# Side-chain changes in an antibody Fv directed at a phosphopantetheine-binding protein

The target is a phosphopantetheine-binding protein from Enterobacterales, or possibly one domain of it: MKILSDINNIKELCSKQINIDKNKFSDKDNLIKLGLDSIGFMQCLYIFQKNGYAITLKDLYLNPTIKGWYKILKNQI

The starting binder is an antibody Fv: VH: QVQLVQSGAEVKKPGSSVKVSCKASGYTDTKYLISWVRQAPGQGLEWIGGIFVSSGNANYNAKFQGRVTITVDKSTTTAYMELSSLRSEDTAVYFCARQDFGYYDFSLDVWGQGTTVTVSS VL: DIQMTQSPSSLSASVGDRVTITCKASQSISKFLAWYQQKPGKAPKFLIYAASKLQSGVPDRFSGSGSGTDFTLTISSLQPEDFATYFCQQYDQILLTFGQGTKLEIK

A model of the two together, with the target as the first chain:
């Protein structure tokens, strides 16, 4: 698994979960409104935690955008 | 109605393995997790791991990493938990449970009846 | 790991009493907390999710409250069928953890 702190990797993961081309939505778009459902959120949480990130369900729902998630993940060293 | 039915009780010797099944019925899709939770006699509940039925991706409590394998057979809607290198402290009732996928809710809403595993020398 | 600590470990009460059980998380879990009831020899029964929302079919004498680290389960008027062990459980992480349980006994 590539390092998920790269914003393009996060966007790629999310595009697969919502079945929308990563080039057809903005990093600021609300992922819930784009169709990311509860299982998609859990799959993202699973992948982030498996890659060693200390991120929780509350973090993902706080700002459910590519940019918001990237900010949380990149701030973890 | 969603139901989880588990395999029957097992008596095992130390060092052996056990494989418990959990058959799901009444489901309309594969968009759920099956978690495994155990309860030693007179003790609380301990999460072992879980599996996304759709992808087959499993996640484990680090306490059991290396000794447990969780799998799913989509064609029979049956999840399996195999625990190896058994010790007496593995004696417990093993439950499977569905993680509910309501919007913003991932609690364990449906539980199997439990499978008693006894490890004795 | 998020540790969940319940209080008290056991408690004796009479039918009709108001009972309060608390649950403390070792770090904030927002409202991602569930409560379960378990009777001897049975699987846990799901009661409350999102700290305060009752699952369908759960009597309204059960209520939950709290957010962050401190959570409470209340039974407003205890009934004979309510004598059981109660567990809290966080689901803010994939690694699910449970409180140690609170045994609610008659008398």
């Amino acid at each position: 698994m590539k390092i998920l702190s790269d914003i393009n990797n996060i966007k790629e993961l999310c595009s697969k979960q919502i079945n929308i081309d990563k080039n057809k939505f903005s990093d600021k778009d609300n992922l819930i409104k784009l169709g990311l459902d509860s299982i998609g959120f859990m799959q993202c949480l699973y992948i982030f935690q498996k890659n060693g990130y200390a991120i929780t369900l509350k973090d993902l729902y706080l700002n459910p955008t590519i940019k918001g998630w990237y900010k949380i993940l990149k701030n973890q060293i | 109605q969603v139901q989880l039915v588990q395999s029957g009780a097992e008596v095992k010797k130390p060092g052996s393995s056990v494989k418990v099944s959990c058959k799901a019925s009444g489901y309309t899709d594969t968009k759920y997790l099956i978690s495994w939770v155990r309860q030693a006699p007179g003790q609380g509940l301990e999460w072992i791991g879980g599996i996304f039925v759709s992808s087959g991706n499993a996640n484990y409590n680090a306490k059991f990493q290396g000794r447990v394998t969780i799998t799913v057979d989509k064609s029979t809607t049956t999840a399996y938990m195999e625990l190896s290198s058994l010790r007496s402290e593995d004696t417990a009732v093993y439950f499977c449970a569905r993680q509910d996928f309501g919007y913003y809710d991932f609690s364990l809403d449906v539980w199997g009846q439990g499978t008693t595993v006894t490890v004795s020398s | 790991d998020i540790q969940m600590t319940q209080s008290p470990s056991s408690l004796s009460a009479s039918v009709g009493d108001r009972v309060t059980i608390t649950c403390k998380a070792s770090q904030s879990i927002s409202k991602f907390l569930a409560w379960y009831q378990q009777k001897p020899g049975k699987a846990p029964k799901f009661l409350i999710y999102a700290a305060s929302k009752l699952q369908s079919g759960v009597p309204d004498r059960f209520s939950g409250s709290g957010s962050g680290t401190d959570f409470t389960l209340t039974i407003s008027s205890l009934q004979p069928e309510d004598f059981a062990t109660y567990f809290c459980q966080q689901y803010d992480q994939i690694l699910l953890t449970f409180g140690q349980g609170t045994k609610l006994e008659i008398k």

Numbering is sequential along each chain. Binder residues carry the prefix H: (heavy) or L: (light), and target residues have none. All structures and outcomes come from computation, with no experimental measurement.

The site is largely helical. Asp37 leads into a helix bearing Ser38, Ile39, Met42, Gln43 and Tyr46, which mainly faces the heavy chain. A neighbouring patch of Thr56, Leu57, Lys58 and Tyr61 mainly faces the light chain. Each round modifies the best design so far, called the reference, and is compared with it.

## Round 1: H:K31P, H:N57L and H:Y104F

With H:K31P, H:N57L and H:Y104F, the design ranks worse, and the starting Fv remains the reference. Originally H:Lys31 forms a salt bridge with Asp37, H:Asn57 lies against Tyr46, and H:Tyr104 meets Ile32 and Tyr61. The variant cannot be placed reliably, so its contacts are unknown. Proline cannot supply the salt bridge, which is one plausible cost.

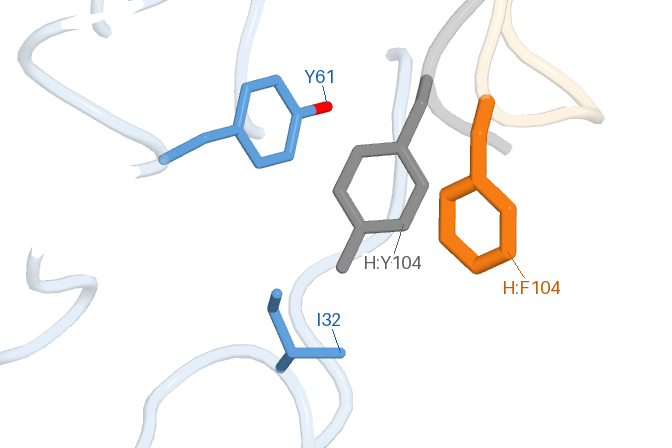
H:Y104F beside Ile32 and Tyr61, overlaid on the earlier pose, with the old side chain gray, the new one orange and target residues blue. The close-ups each come from a single predicted structure, whose polar contacts are dashed; the text counts only contacts that most of the models share.

## Round 2: H:K31R and H:D105Q

Predicted affinity rises with H:K31R and H:D105Q, and both are carried forward. H:Arg31 in CDR-H1 preserves the Asp37 salt bridge and the contact with Ile39. In CDR-H3, H:Asp105 has no stable partner, whereas H:Gln105 hydrogen-bonds through its backbone to Ser38. Removing a negative charge may also help the loop approach the region around acidic Asp37.

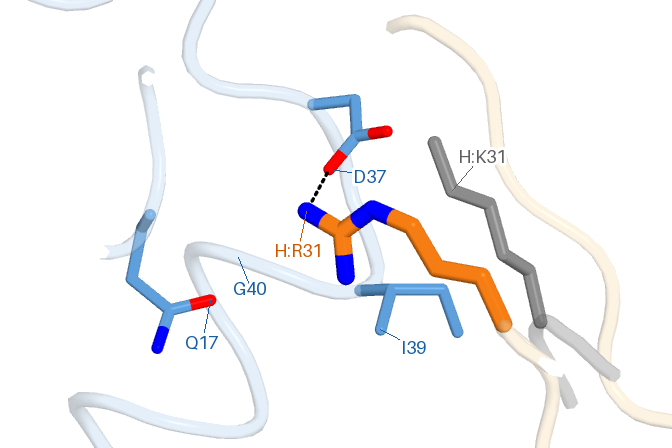
H:K31R with Gln17, Asp37, Ile39 and Gly40.

## Round 3: H:S54N, L:D92L and L:I94F

The combination of H:S54N, L:D92L and L:I94F ranks far worse and is discarded. In the reference, H:Ser54 only grazes Gln43, while L:Ile94 rests against Met42, Leu45 and Tyr46. L:Asp92 in CDR-L3 hydrogen-bonds to Thr56 and the backbone of Leu57 and Lys58, and pairs with the Lys58 charge. Leucine cannot reproduce these polar side-chain interactions, a likely penalty, although the variant's binding geometry is uncertain.

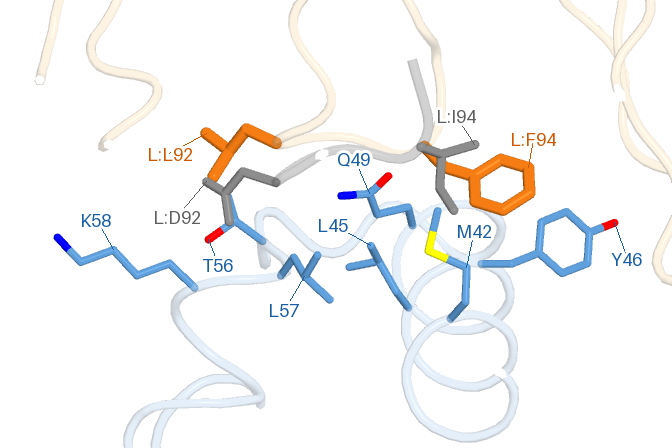
L:D92L and L:I94F with Met42, Leu45, Tyr46, Gln49 and Thr56 to Lys58.

## Round 4: H:S54N, L:Y91F and L:D92L

H:S54N, L:Y91F and L:D92L make predicted affinity fall steeply, so the reference stands. No dependable complex emerges, leaving the fate of the contact between L:Tyr91 and Leu57 unknown. This round shares H:S54N and L:D92L with the previous one, and the aspartate's richer contacts make its loss the likelier cause.

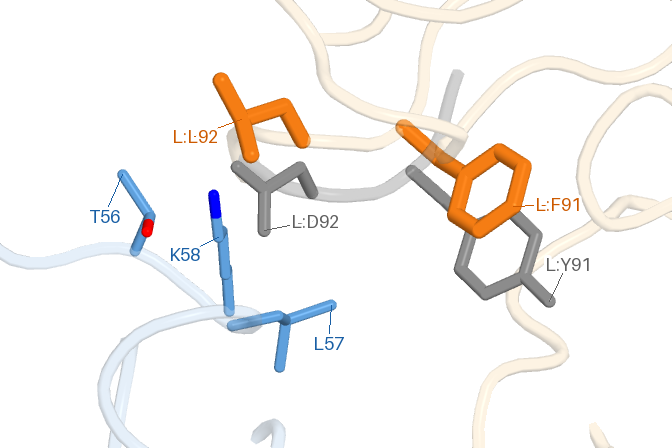
L:D92L and L:Y91F with Thr56, Leu57 and Lys58.

## Round 5: H:N57Y, H:A58T and H:F101N

The design carrying H:N57Y, H:A58T and H:F101N ranks better and becomes the reference. In CDR-H2, H:Tyr57 extends the Tyr46 contact to Ile47, and the H:Thr58 backbone bonds to Lys50. H:Asn101 lies against Asp37 and Ile39, like the phenylalanine, but adds hydrogen bonds to Asp37 and the backbone of Ser38 and Ile39. A helix's first turn has unpaired backbone NH groups, which may explain why a small amide suits this spot.

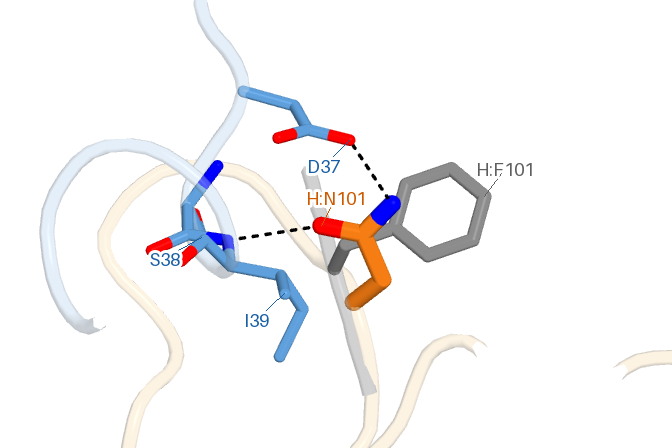
H:F101N with Asp37, Ser38 and Ile39.

## Round 6: L:F32V and L:D92Q

Predicted affinity falls sharply with L:F32V and L:D92Q, and neither is kept. L:Phe32 in CDR-L1 spans Leu57, Lys58 and Tyr61, whereas valine, apparently too short, makes no lasting contact. L:Gln92 still touches Thr56 but lacks the aspartate's hydrogen bonds and salt bridge. The light chain thus loses both nonpolar and polar contacts on the same patch.

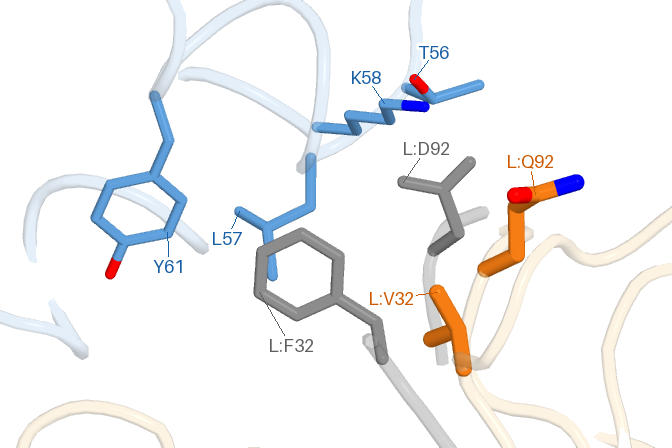
L:D92Q and L:F32V with Thr56, Leu57, Lys58 and Tyr61.

## Round 7: H:S54N and H:Y103L

Together, H:S54N and H:Y103L rank better and enter the reference. H:Asn54 brushes Ile39 and Gln43, where serine has no persistent partner. H:Leu103 keeps the tyrosine's contact with Ile32 and also reaches Tyr61, suggesting a better hydrophobic fit. H:S54N now looks less likely to be behind the losses in rounds 3 and 4.

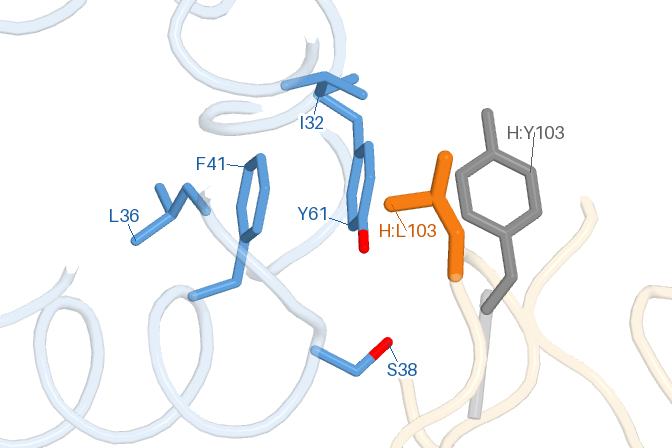
H:Y103L with Ile32, Leu36, Ser38, Phe41 and Tyr61.

## Round 8: H:F52V, H:N54Y and H:N101F

After H:F52V, H:N54Y and H:N101F, the design ranks far worse and is set aside. H:Phe52 covers Ile39, Met42 and Gln43, while valine meets only Gln43 and Tyr46. H:Phe101 keeps touching Ile39 but forfeits the asparagine's hydrogen bonds. These losses seem to outweigh a new bond from H:Tyr54 to Gln17.

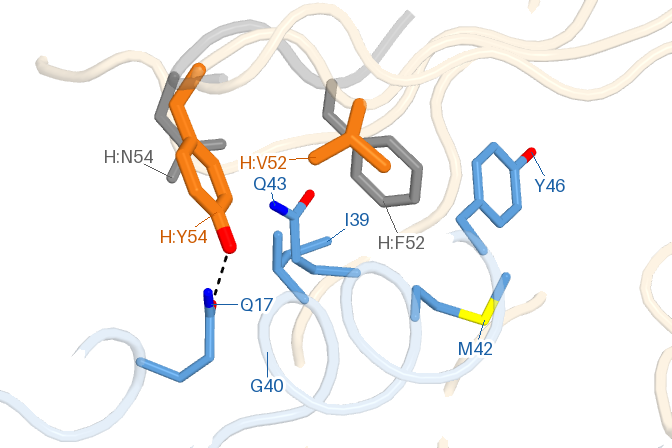
H:F52V and H:N54Y with Gln17, Ile39, Met42, Gln43 and Tyr46.

## Round 9: H:N101F and L:D92N

H:N101F and L:D92N bring a large fall in predicted affinity, leaving the reference unchanged. H:Phe101 again lacks the bonds to Asp37 and Ile39. L:Asn92 retains bonds to the Leu57 and Lys58 backbone but loses the Thr56 hydrogen bond and the salt bridge. Since asparagine nearly matches aspartate in shape, charge probably matters here.

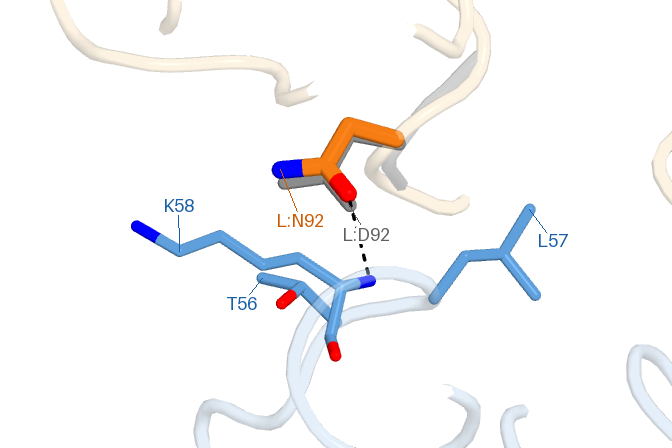
L:D92N with Thr56, Leu57 and Lys58.

## Round 10: H:F52L, H:G102H and L:Q93Y

The variant with H:F52L, H:G102H and L:Q93Y ranks worse and is dropped. H:Leu52 trades Ile39 for Tyr46. H:His102 loses the backbone bond that glycine makes to Ser38, perhaps because the loop relies on glycine's flexibility. L:Tyr93 adds Ala54 to the existing Thr56 contact, apparently too little to compensate.

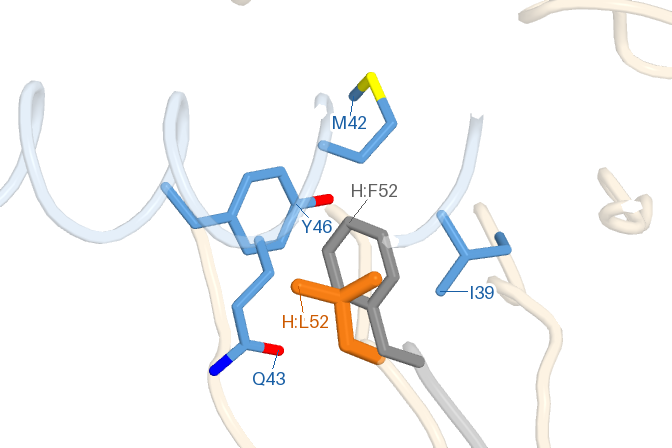
H:F52L with Ile39, Met42, Gln43 and Tyr46.

## Round 11: H:N101F and H:F106V

Predicted affinity falls far below that of the reference with H:N101F and H:F106V, and both are rejected. H:Phe101 merely skims Ser38, without the asparagine's hydrogen bonds. H:Phe106 lies across Ser38, Ile39 and Met42, but valine reaches only Met42, probably leaving the centre of the interface underfilled.

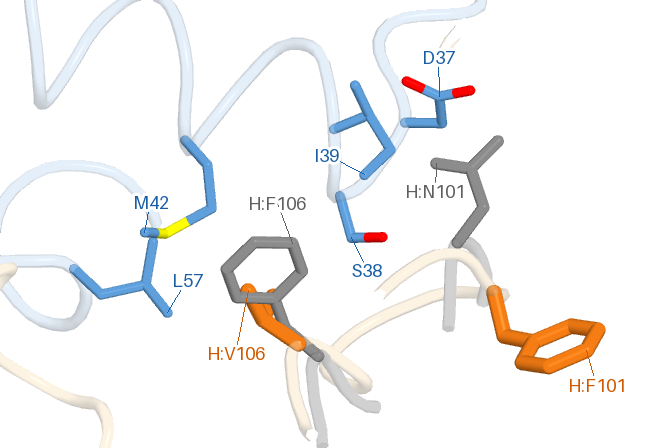
H:N101F and H:F106V with Asp37, Ser38, Ile39, Met42 and Leu57.

## Round 12: H:N101F, H:F106V and L:D92L

Combining H:N101F, H:F106V and L:D92L also ranks far worse, and the reference holds. The modelled placement is too uncertain to assign contacts. By inference, removing the amide near Asp37, the ring on Met42 and the charge beside Lys58 disturbs both halves of the site.

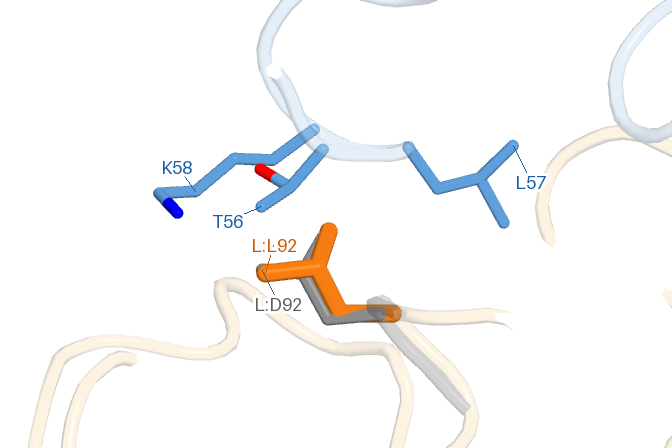
L:D92L overlaid on the earlier pose, with Thr56, Leu57 and Lys58.

## Round 13: H:R31K, H:Y57N and L:D92N

With H:R31K, H:Y57N and L:D92N, predicted affinity falls, and none is retained. H:Lys31 maintains the Asp37 salt bridge, so the cost probably lies elsewhere. H:Asn57 keeps Tyr46 but gives up Gln43 and Ile47, and L:Asn92 again loses the Thr56 hydrogen bond and the Lys58 salt bridge.

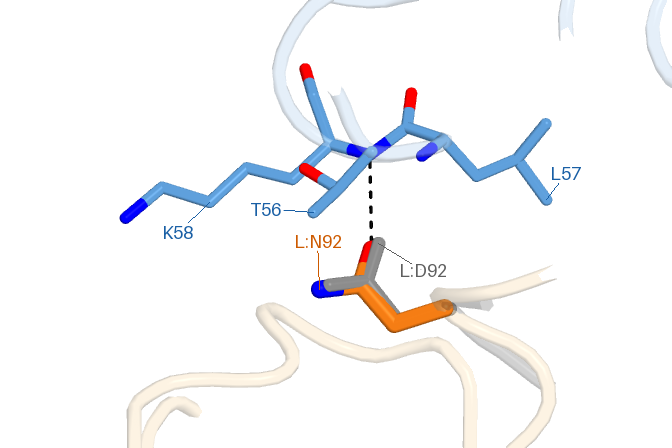
L:D92N beside Thr56, Leu57 and Lys58.

## Round 14: H:Y32N, H:L33Y and H:F52V

The set H:Y32N, H:L33Y and H:F52V ranks far worse and is not adopted. H:Asn32, like the tyrosine it replaces, hardly reaches Ile39. H:Tyr33 turns a marginal contact into packing against Ile39 and Met42, while H:Val52 loses Met42 and H:Ser55 loses its bond to Gln43. A ring supplied from CDR-H1 seems not to substitute for H:Phe52.

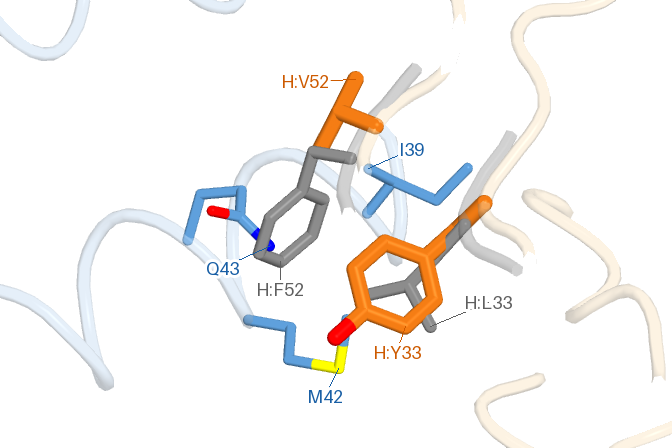
H:F52V and H:L33Y with Ile39, Met42 and Gln43, the old binder overlaid on the new pose.

## Round 15: L:S28R, L:Y91F and L:I94F

Predicted affinity rises with L:S28R, L:Y91F and L:I94F, giving a new reference. L:Arg28 lies against Lys58, replacing a backbone hydrogen bond. L:Phe91 contacts Met42 instead of Leu57. L:Phe94 keeps Met42 and Tyr46, leaves Leu45 and bonds through its backbone to Gln49.

Aromatic rings pack well around methionine, which may offset the contacts that L:Asp92 loses with the Thr56 and Lys58 side chains. Both phenylalanines appear earlier alongside L:D92L, further implicating that leucine in rounds 3 and 4.

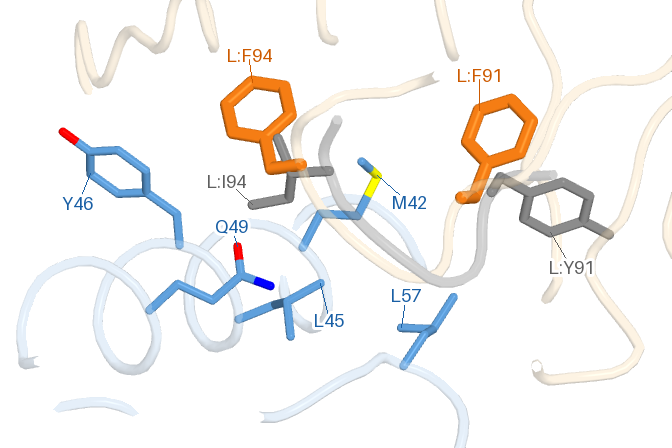
L:I94F and L:Y91F with Met42, Leu45, Tyr46, Gln49 and Leu57.

## Round 16: H:Y57N, H:N101F and L:F91Y

The reversions H:Y57N, H:N101F and L:F91Y rank far worse and are discarded. H:Asn57 loses Gln43 and Ile47, and L:Tyr91 returns from Met42 to Leu57. H:Phe101 makes only glancing contacts from Asp37 to Ile39. In this reference H:Asn101 simply rests against Ile39, so its earlier hydrogen bonds cannot fully explain the apparent preference for asparagine.

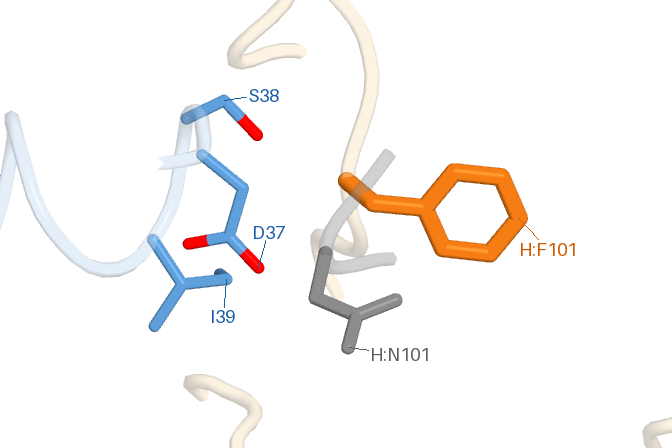
H:N101F with Asp37, Ser38 and Ile39.

## Round 17: H:Y57D, H:T58A and H:N101L

Predicted affinity falls greatly with H:Y57D, H:T58A and H:N101L, so the reference stays. H:Asp57 bonds to Gln43 and touches Tyr46 but loses Ile47. H:Ala58, replacing a marginally engaged threonine, bonds through its backbone to Tyr46, and H:Leu101 does likewise with Ser38 while keeping Ile39. Elsewhere, H:Asn59 loses its bond to Lys50. These mixed shifts do not readily explain so large a fall.

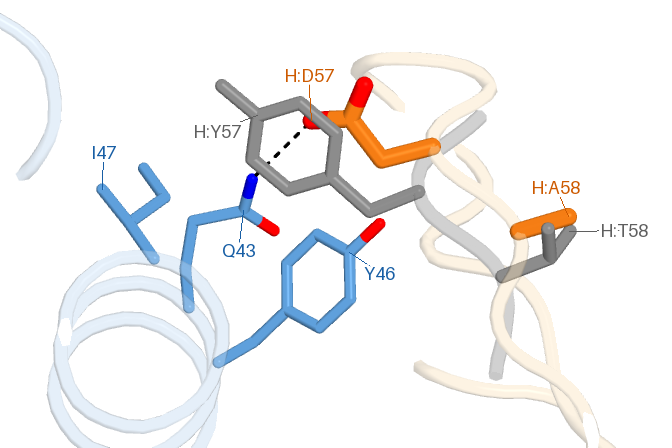
H:Y57D and H:T58A with Gln43, Tyr46 and Ile47.

## The resulting design

The best design is that of round 15, which ranks far better than the start. It carries H:K31R, H:S54N, H:N57Y, H:A58T, H:F101N, H:Y103L, H:D105Q, L:S28R, L:Y91F and L:I94F, and its interface is predicted with confidence.

Its sequence is: VH: QVQLVQSGAEVKKPGSSVKVSCKASGYTDTRYLISWVRQAPGQGLEWIGGIFVNSGYTNYNAKFQGRVTITVDKSTTTAYMELSSLRSEDTAVYFCARQDNGLYQFSLDVWGQGTTVTVSS VL: DIQMTQSPSSLSASVGDRVTITCKASQRISKFLAWYQQKPGKAPKFLIYAASKLQSGVPDRFSGSGSGTDFTLTISSLQPEDFATYFCQQFDQFLLTFGQGTKLEIK

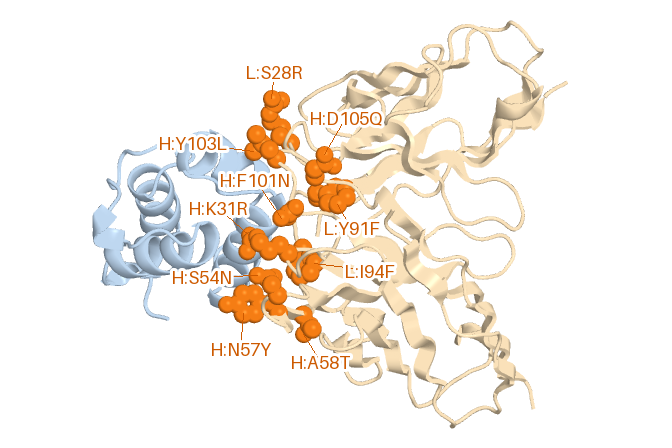
The final complex, with the target pale blue, the binder pale orange and side chains that differ from the start as orange spheres.

## What the target wants from a binder

No change is tested alone, so preferences at single positions are inferences. Along the helix from Ile39 to Ile47, the predictions favor aromatic cover: H:Phe52, H:Phe106, L:Phe91 and L:Phe94 around Met42, and H:Tyr57 over Tyr46 and Ile47. At the start of that helix they favor a positive charge at H:31 facing Asp37, a small amide at H:101, and glycine at H:102 beside Ser38. On the neighbouring surface they favor L:Asp92 against Thr56 to Lys58, the L:Phe32 ring over Leu57 and Tyr61, and H:Leu103 against Ile32.

The predictions disfavor giving up the rings at H:52, H:57, H:106 or L:32, placing phenylalanine or leucine at H:101, and introducing proline at H:31. Every design that replaces L:Asp92 ranks worse, even when the replacement is the closely similar asparagine.